# Shaping an antibody Fv against a PepSY domain

A lone histidine, on a strand surface rich in charged side chains, marks the binding site on this PepSY domain-containing protein from Elstera. The binder is an antibody Fv with a heavy and a light chain. Every structure and outcome here is computed, and none comes from measurement.

Target: MLRFASAALALTLIAGGASAATLCKPAATPVSEDSVREMLTGKGYKDLKFGKDDGCMEAKGHNAAGKRVEIYIDPANGQIVKVKGE

Starting Fv: VH: QVQLQESGPGLVKPSETLSLTCTVSGGSISRDDWSWIRQPPGKGLEWIGYIYSSGSTKYNPSLKSRVTISVDTSKKQFSLKLSSVTAADTAVYYCARDDGKRTFDGLDIWGQGTMVTVSS VL: QSALTQPASVSGSPGQSITISCTGTSSDVSSLEYVSWYQQHPGKAPKFMIYDVSKRYSGVSNRFSGSKSGNTASLTISGLQAEDEADYYCSSFDDNDNGAFGGGTKLTVL

Backbone model:
Amino acid sequence: MLRFASAALALTLIAGGASAATLCKPAATPVSEDSVREMLTGKGYKDLKFGKDDGCMEAKGHNAAGKRVEIYIDPANGQIVKVKGE
Amino acid sequence: QVQLQESGPGLVKPSETLSLTCTVSGGSISRDDWSWIRQPPGKGLEWIGYIYSSGSTKYNPSLKSRVTISVDTSKKQFSLKLSSVTAADTAVYYCARDDGKRTFDGLDIWGQGTMVTVSS
Amino acid sequence: QSALTQPASVSGSPGQSITISCTGTSSDVSSLEYVSWYQQHPGKAPKFMIYDVSKRYSGVSNRFSGSKSGNTASLTISGLQAEDEADYYCSSFDDNDNGAFGGGTKLTVL
């Protein structure tokens, strides 16, 4: 009886590269949404909406050129960690 | 629970302006983005435009010259004006919300729709 | 013509899986970064199902899943039920932030 359970490759999944960590660590006292909005607006971003993703504060809106962007902010210090769409 | 309700005349004469109001209840109107969508009878959905919480607007290019969307935050209302209507503007008109606190980039709450007929 | 192309209809039997495609037909929507899916039963407003390609809206059954590959997004409905018979629309945005809906797909449950 031949079985392909060598999908043991199982192994497989085995390639242990699994990412267990989120992009940001949650903060006990996160920076305020209004302070981040002020900073991003000063950089030319507009139409901002705020949520949470991947442990980060997430802002979605438009850059100065009118392109739709997603901005990831470290909730502990208010620094931009990543920007998508630029 | 946030609810949206469209209101306005169901019959509009050709060449006149179609004017609709969406009333928001059960929540705040600030910080969200708002949209108008229409659906001609038996046809698909057509995006008309957005008004963002900033007050900026974005309109469907095919309608842009005839469309105005505005917000009255004190009345918890936003409105649509579509000028110079023809029979091709006959449709069910929906208002909808893009929740500013959840960043969906999608329309999570819709009104039940109102039929507008353009006819002499 | 819509910038997002969907098949006009699809069908399946109860308990099976079906997939509805949504293909960007212009360079302006080829990225499909912001795909959402809506379900519409006759005489009802559309219902928000999927956003950001693959994220389910609150209360949506896990029988509904979304994905994309290249310039095509897909909605998959597993364990097909009679209540799934409806029209389905994809939606996205182009590089100039112009919104678009697909032409819609009528799902028939046989």
């Amino acid at each position: 009886m031949l079985r392909f359970a060598s999908a043991a490759l199982a192994l497989t999944l085995i390639a242990g590269g699994a990412s267990a960590a989120t992009l940001c660590k949650p903060a006990a006292t996160p920076v305020s949404e209004d302070s981040v909005r002020e900073m991003l607006t000063g950089k030319g971003y507009k139409d901002l909406k705020f949520g949470k993703d991947d442990g980060c504060m997430e802002a979605k809106g438009h850059n100065a050129a009118g392109k739709r962007v997603e901005i990831y902010i470290d909730p502990a210090n208010g620094q931009i960690v990543k920007v998508k769409g630029e | 629970q946030v609810q949206l309700q469209e209101s306005g005349p169901g019959l509009v004469k050709p060449s006149e302006t179609l004017s609709l109001t969406c009333t928001v209840s059960g929540g705040s109107i600030s910080r969200d983005d708002w949209s108008w969508i229409r659906q001609p009878p038996g046809k698909g959905l057509e995006w008309i435009g957005y008004i963002y919480s900033s007050g900026s607007t974005k309109y469907n290019p095919s309608l842009k010259s005839r469309v105005t969307i505005s917000v009255d935050t004190s009345k918890k209302q936003f409105s649509l004006k579509l000028s110079s209507v023809t029979a091709a503007d006959t449709a069910v008109y929906y208002c909808a919300r893009d929740d500013g606190k959840r960043t969906f980039d999608g329309l999570d709450i819709w009104g039940q729709g109102t039929m507008v007929t353009v006819s002499s | 013509q819509s910038a997002l192309t969907q098949p006009a209809s699809v069908s399946g039997s109860p308990g099976q899986s079906i997939t509805i495609s949504c293909t960007g037909t212009s360079s302006d929507v080829s990225s499909l970064e912001y795909v959402s899916w809506y379900q519409q039963h006759p005489g009802k407003a559309p219902k928000f199902m999927i956003y950001d390609v693959s994220k389910r809206y609150s209360g949506v059954s896990n029988r509904f899943s979304g994905s994309k590959s290249g310039n095509t997004a897909s909605l998959t409905i597993s364990g097909l039920q009679a209540e799934d018979e409806a029209d389905y629309y994809c939606s996205s945005f182009d590089d100039n932030d112009n919104g678009a809906f697909g032409g819609g797909t009528k799902l028939t449950v046989l």

Numbering runs sequentially along each chain. At the start, heavy D33, D98 and D105 and light D52 and D97 form salt bridges with target K49, K60 and R68, while heavy Y52 and light D97 lie against the histidine, target H62. Each step is compared with the reference, the best design so far.

## Step 1: heavy Y to N at position 52, light D to S at position 95

When binding is modelled, this variant holds the target less strongly than the reference. Heavy Y52, in CDR-H2, rests on target D47 and H62, while light D95, in CDR-L3, only grazes target K67. The variant has no reliable pose. Losing the ring's broad surface may matter, but the edits cannot be separated, and both are dropped.

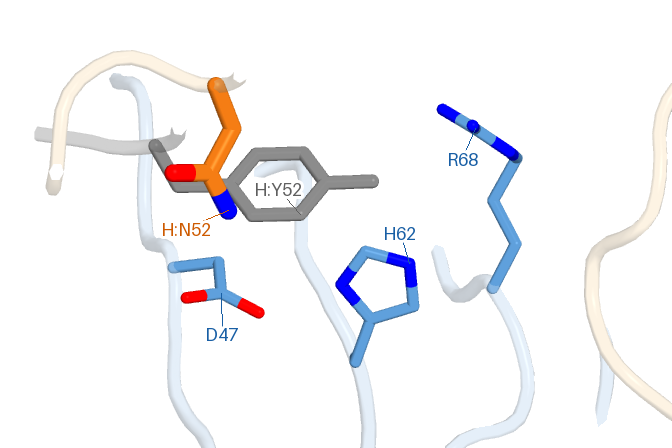
Heavy Y to N at position 52 near target D47, H62 and R68, with the old side chain gray, the new one orange and target residues blue. The close-ups each come from a single predicted structure, whose polar contacts are dashed; a bond that most other predictions lack is treated as absent in the text.

## Step 2: heavy D to R at position 105, light Y to D at position 34

According to the model, this pair likely diminishes binding. Heavy D105, in CDR-H3, bridges to target K49, K60 and R68, and light Y34, in CDR-L1, lies across target R68 and E70. No dependable pose emerges. Arginine would face three positive charges, and aspartate would put an acid beside target E70, so either could repel. Neither is kept.

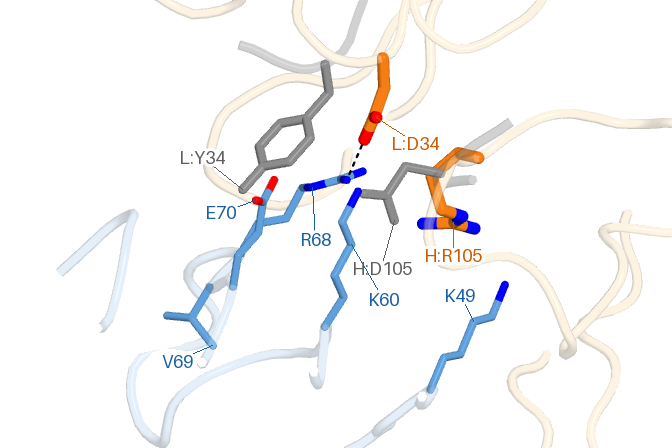
Heavy D to R at position 105 and light Y to D at position 34, with target K49, K60, R68, V69 and E70.

## Step 3: heavy Y to D at position 52

With this edit alone, predicted binding goes down. The variant cannot be placed with confidence, but aspartate plausibly removes the ring's packing on target D47 and H62 and sets one negative charge against another. The reference stands.

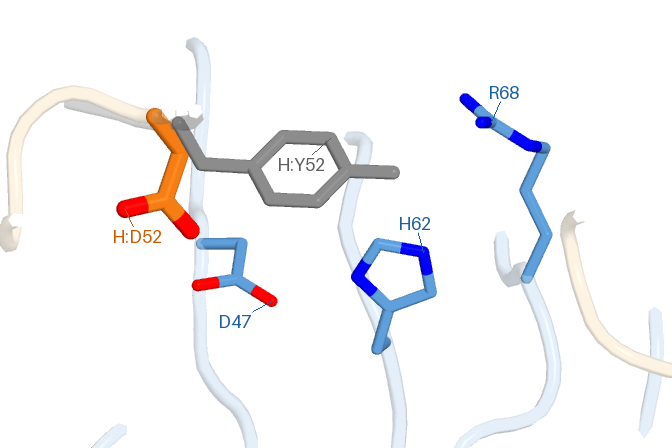
Heavy Y to D at position 52, laid onto the earlier pose, with target D47, H62 and R68.

## Step 4: heavy D to W at position 98, light D to Q at position 97

With these edits, the Fv is expected to bind less tightly. Heavy D98 pairs with target K49, while light D97 pairs with target R68 and hydrogen-bonds to target H62. The new pose is uncertain. Neither replacement is charged, so lost salt bridges are a reasonable suspect. Both aspartates stay.

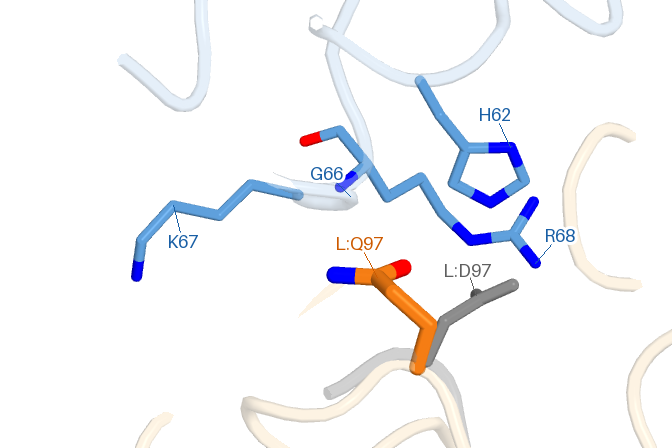
Light D to Q at position 97, laid onto the earlier pose, with target H62, G66, K67 and R68.

## Step 5: heavy R to K at position 31, heavy T to F at position 103

By prediction, this variant should bind about as well as the reference. In CDR-H1, lysine sheds the close approach of heavy R31 to the like-charged target R37. In CDR-H3, phenylalanine still packs on target K49 and K60 but gives up threonine's contact with target F50 and its hydrogen bonds to target E58 and K60. The bridge from heavy D98 to target K49 also goes. Gains and losses may cancel, and the reference is unchanged.

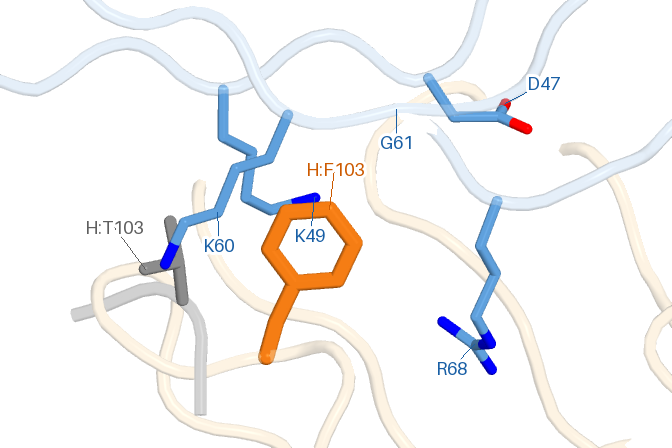
Heavy T to F at position 103, with the old binder laid onto the new pose, near target D47, K49, K60, G61 and R68.

## Step 6: heavy G to A at position 100

In modelled binding, the alanine variant roughly matches the reference. Both residues only brush target K49 and F50, so the added methyl group seems to find little to do. Heavy S54 stops packing on target D47, at no evident cost. Glycine stays.

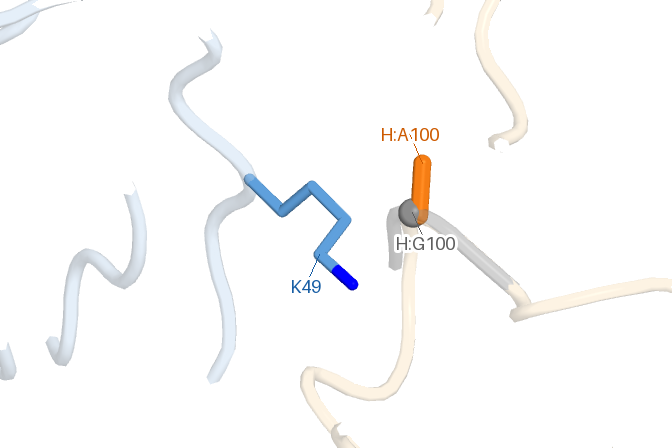
Heavy G to A at position 100, beside target K49.

## Step 7: heavy Y to L at position 52, light S to G at position 30

The model suggests that this pair enhances binding. Leucine keeps the packing on target D47 and releases target H62, while light position 30 has no lasting target contact in either form. The pose shifts: light D95 gains a salt bridge to target K67, and heavy F104 settles on target G61. Heavy D98 loses its bridge to target K49, and heavy R31 moves away from target R37.

Unlike asparagine or aspartate, leucine offers a nonpolar surface, which may suit the new seating. Glycine could also contribute by loosening CDR-L1. Both edits enter the reference.

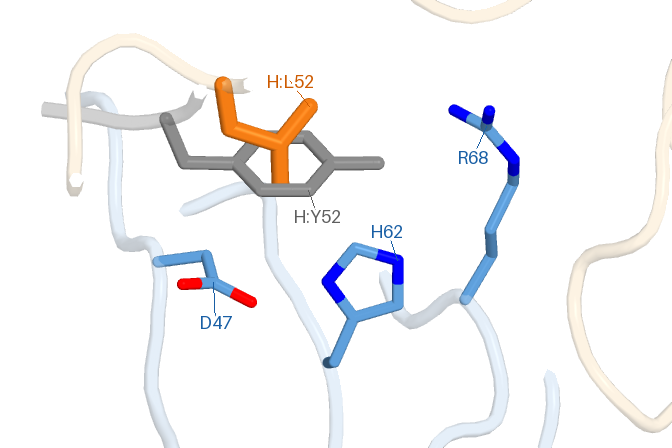
Heavy Y to L at position 52, with target D47, H62 and R68.

## Step 8: heavy Y to F at position 50, K to S at position 101 and R to V at position 102

Predicted binding falls with these three edits. Phenylalanine loses the faint touch of heavy Y50 on target H62, and light D97 also stops packing on that histidine. In CDR-H3, serine loses the backbone hydrogen bond from heavy K101 to target K60, whereas valine keeps that of heavy R102. Backbone bonds depend on loop shape, so the loop may have moved. All three edits are discarded.

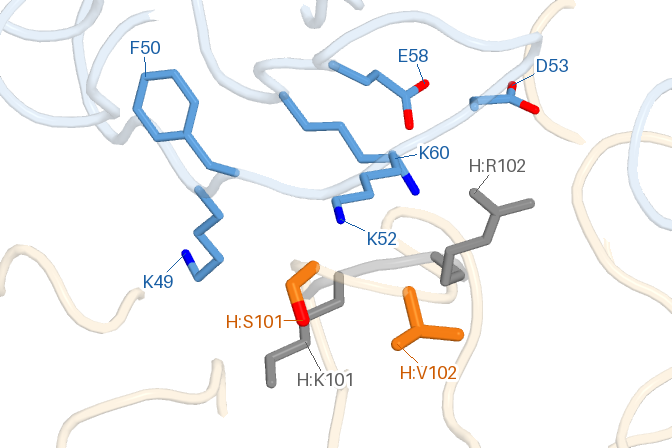
Heavy R to V at position 102 and K to S at position 101, with target K49, F50, K52, D53, E58 and K60.

## Step 9: light Y to W at position 34

With tryptophan here, the Fv is expected to bind more tightly. Tyrosine covers target R68 and E70. The larger indole also reaches target V69, K84 and G85, and hydrogen-bonds to target E70. Elsewhere, heavy Y50 gains a hydrogen bond to target H62 and heavy D105 bridges to target R68, although it nears target E70 and heavy F104 loses its packing.

This single edit earns the credit, probably by combining a broad ring with a hydrogen-bond donor. It joins the reference.

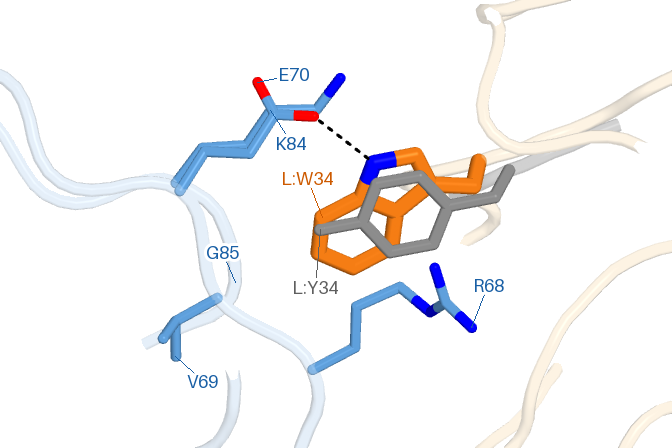
Light Y to W at position 34, with target R68, V69, E70, K84 and G85.

## Step 10: heavy D to Q at position 98, heavy T to D at position 103, light D to Q at position 97

This variant should, in the model, bind far less tightly than the reference, and it finds no convincing pose. The two heavy residues make only glancing contacts beforehand, whereas light D97 grips target H62 and R68. As in step 4, glutamine cannot supply its salt bridge, though the heavy edits may share the blame. None is kept.

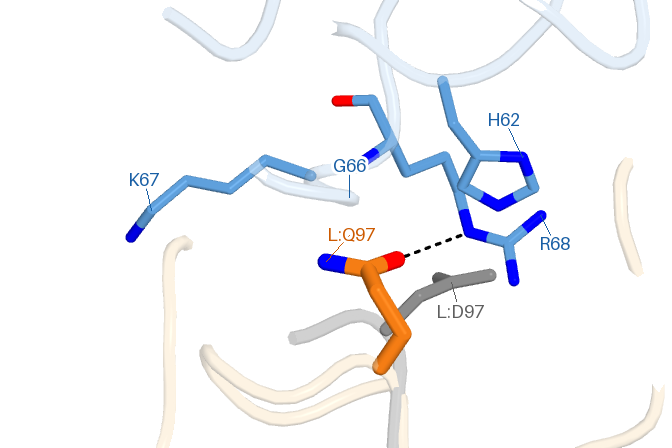
Light D to Q at position 97, with target H62, G66, K67 and R68.

## Step 11: heavy K to E at position 101, heavy D to E at position 105

Computed binding is about as strong for this variant as for the reference. Heavy position 101 loses a marginal contact with target K60. Heavy E105 gives up aspartate's bridges to target K60 and R68 but escapes the nearby charge of target E70. Heavy T103 and F104 pick up contacts with target K60, which may compensate. The reference remains.

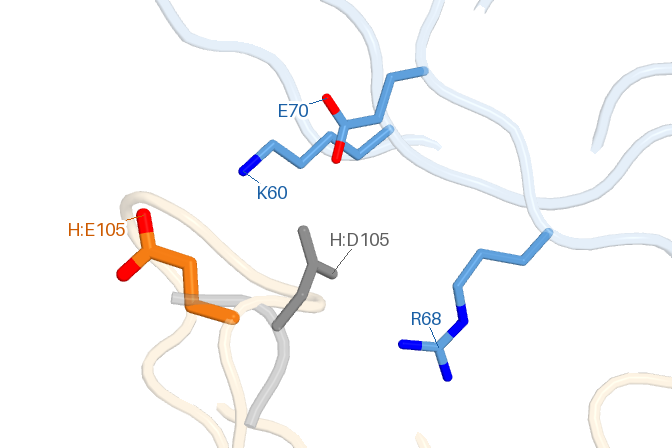
Heavy D to E at position 105, with target K60, R68 and E70.

## Step 12: heavy D to E at position 105, light W to F at position 34

The model indicates that this pair likely weakens binding. Heavy E105 bridges to target K60 but not R68, and stays near target E70. Light F34 covers the same residues as tryptophan yet cannot hydrogen-bond to target E70. Since glutamate is tolerated in step 11, the missing indole bond is the likelier cause, though neither edit is isolated. Both are dropped.

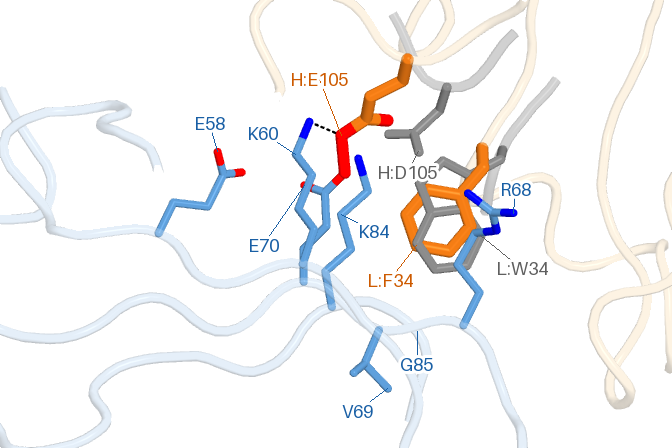
Light W to F at position 34 and heavy D to E at position 105, with target E58, K60, R68, V69, E70, K84 and G85.

## Step 13: heavy L to M at position 52, heavy D to N at position 105

Here predicted binding drops steeply. Methionine packs on target D47 and adds H62, while heavy Y50 loses its hydrogen bond to that histidine. Asparagine trades the bridges to target K60 and R68 for hydrogen bonds to target R68 and E70, and heavy D98 gains a bridge to target R68. Charge at heavy position 105 appears important, although methionine may also cost something. Neither edit is retained.

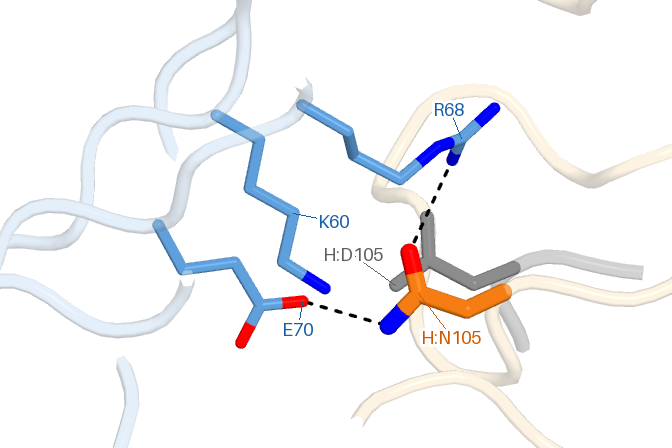
Heavy D to N at position 105, with target K60, R68 and E70.

## Step 14: heavy R to S at position 31, S to T at position 56 and T to F at position 103

With these edits, the Fv is expected to bind more tightly. Heavy position 31 skims target K49 before and after. Heavy T56 keeps serine's hydrogen bond to target D47 and adds packing. Heavy F103 spreads over target K49, F50, G51, E58 and K60, where threonine only grazes K60. Heavy D98 gains a bridge to target K60, while heavy R102 loses its backbone bond there.

Glycine and the aliphatic stems of long side chains can make a good bed for a ring. Phenylalanine covers less in step 5, so its value probably depends on the pose and accompanying edits. All three enter the reference.

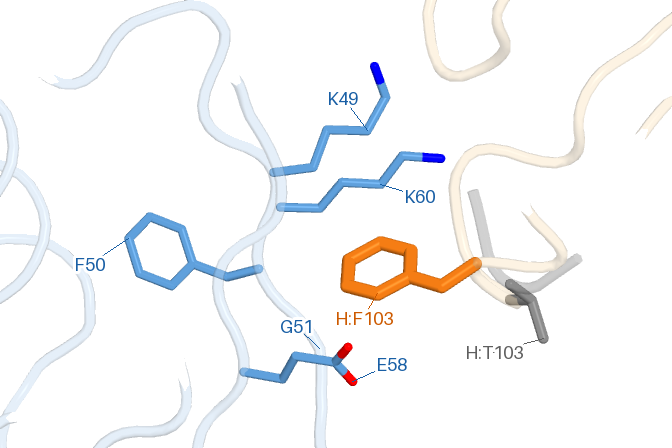
Heavy T to F at position 103, with target K49, F50, G51, E58 and K60.

## Step 15: heavy S to G at position 31, D to F at position 98 and F to M at position 103

This variant is predicted to bind less tightly than the reference. Heavy G31 gains a backbone hydrogen bond to target K49, but heavy F98 forfeits the bridge to target K60, and heavy M103 covers only target K49 and K60. Light E33 also leaves target G85. New packing by heavy F104 on target G61 and R68 apparently cannot make up the difference, and the edits are dropped.

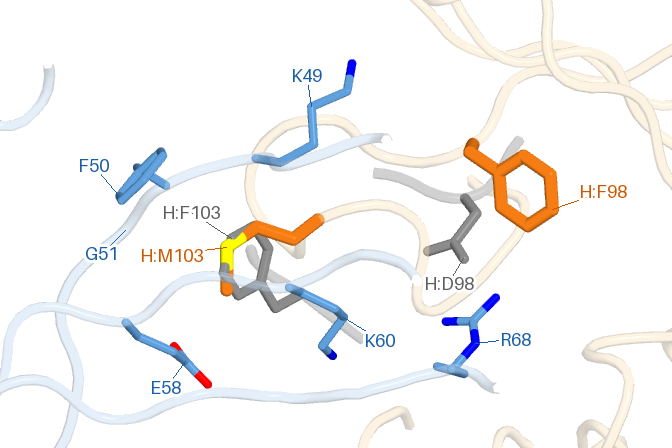
Heavy F to M at position 103 and D to F at position 98, with target K49, F50, G51, E58, K60 and R68.

## The resulting design

The best design comes from step 14 and carries heavy S31, L52, T56 and F103 with light G30 and W34. It is predicted to bind far better than the starting Fv, with a confidently modelled interface.

Final Fv: VH: QVQLQESGPGLVKPSETLSLTCTVSGGSISSDDWSWIRQPPGKGLEWIGYILSSGTTKYNPSLKSRVTISVDTSKKQFSLKLSSVTAADTAVYYCARDDGKRFFDGLDIWGQGTMVTVSS VL: QSALTQPASVSGSPGQSITISCTGTSSDVGSLEWVSWYQQHPGKAPKFMIYDVSKRYSGVSNRFSGSKSGNTASLTISGLQAEDEADYYCSSFDDNDNGAFGGGTKLTVL

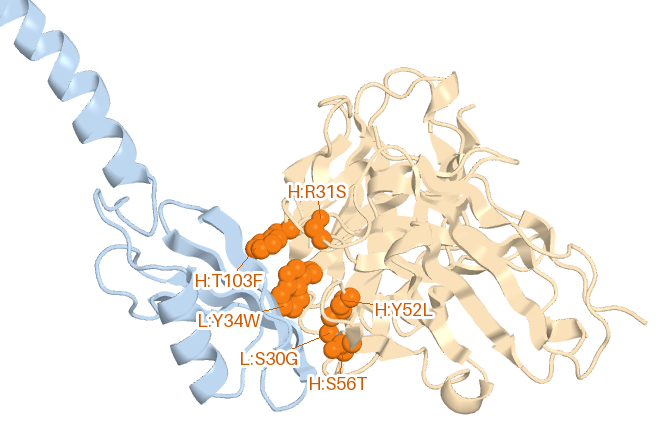
The final complex, with the target pale blue, the binder pale orange and side chains that differ from the start as orange spheres.

## What this target wants

The predictions favor acids facing the target's positive charges: heavy D33 at K49, heavy D98 and D105 at K60, heavy D105 and light D97 at R68, light D95 at K67 and light D52 at K84.

They also favor two aromatic anchors. Light W34, the best-isolated gain, covers target R68, V69, E70, K84 and G85 and donates a hydrogen bond to E70. Heavy F103, in the final pose, covers target K49 to G51, E58 and K60. Around target D47, the preferred arrangement is nonpolar heavy L52 with hydroxyls from heavy S54 and T56, while heavy Y50 and light D97 hydrogen-bond to target H62.

The predictions argue against small polar residues at heavy position 52, loss of negative charge at heavy positions 98 and 105 or light position 97, and shrinking either aromatic anchor. Most of these cautions rest on combined edits and so remain inferences.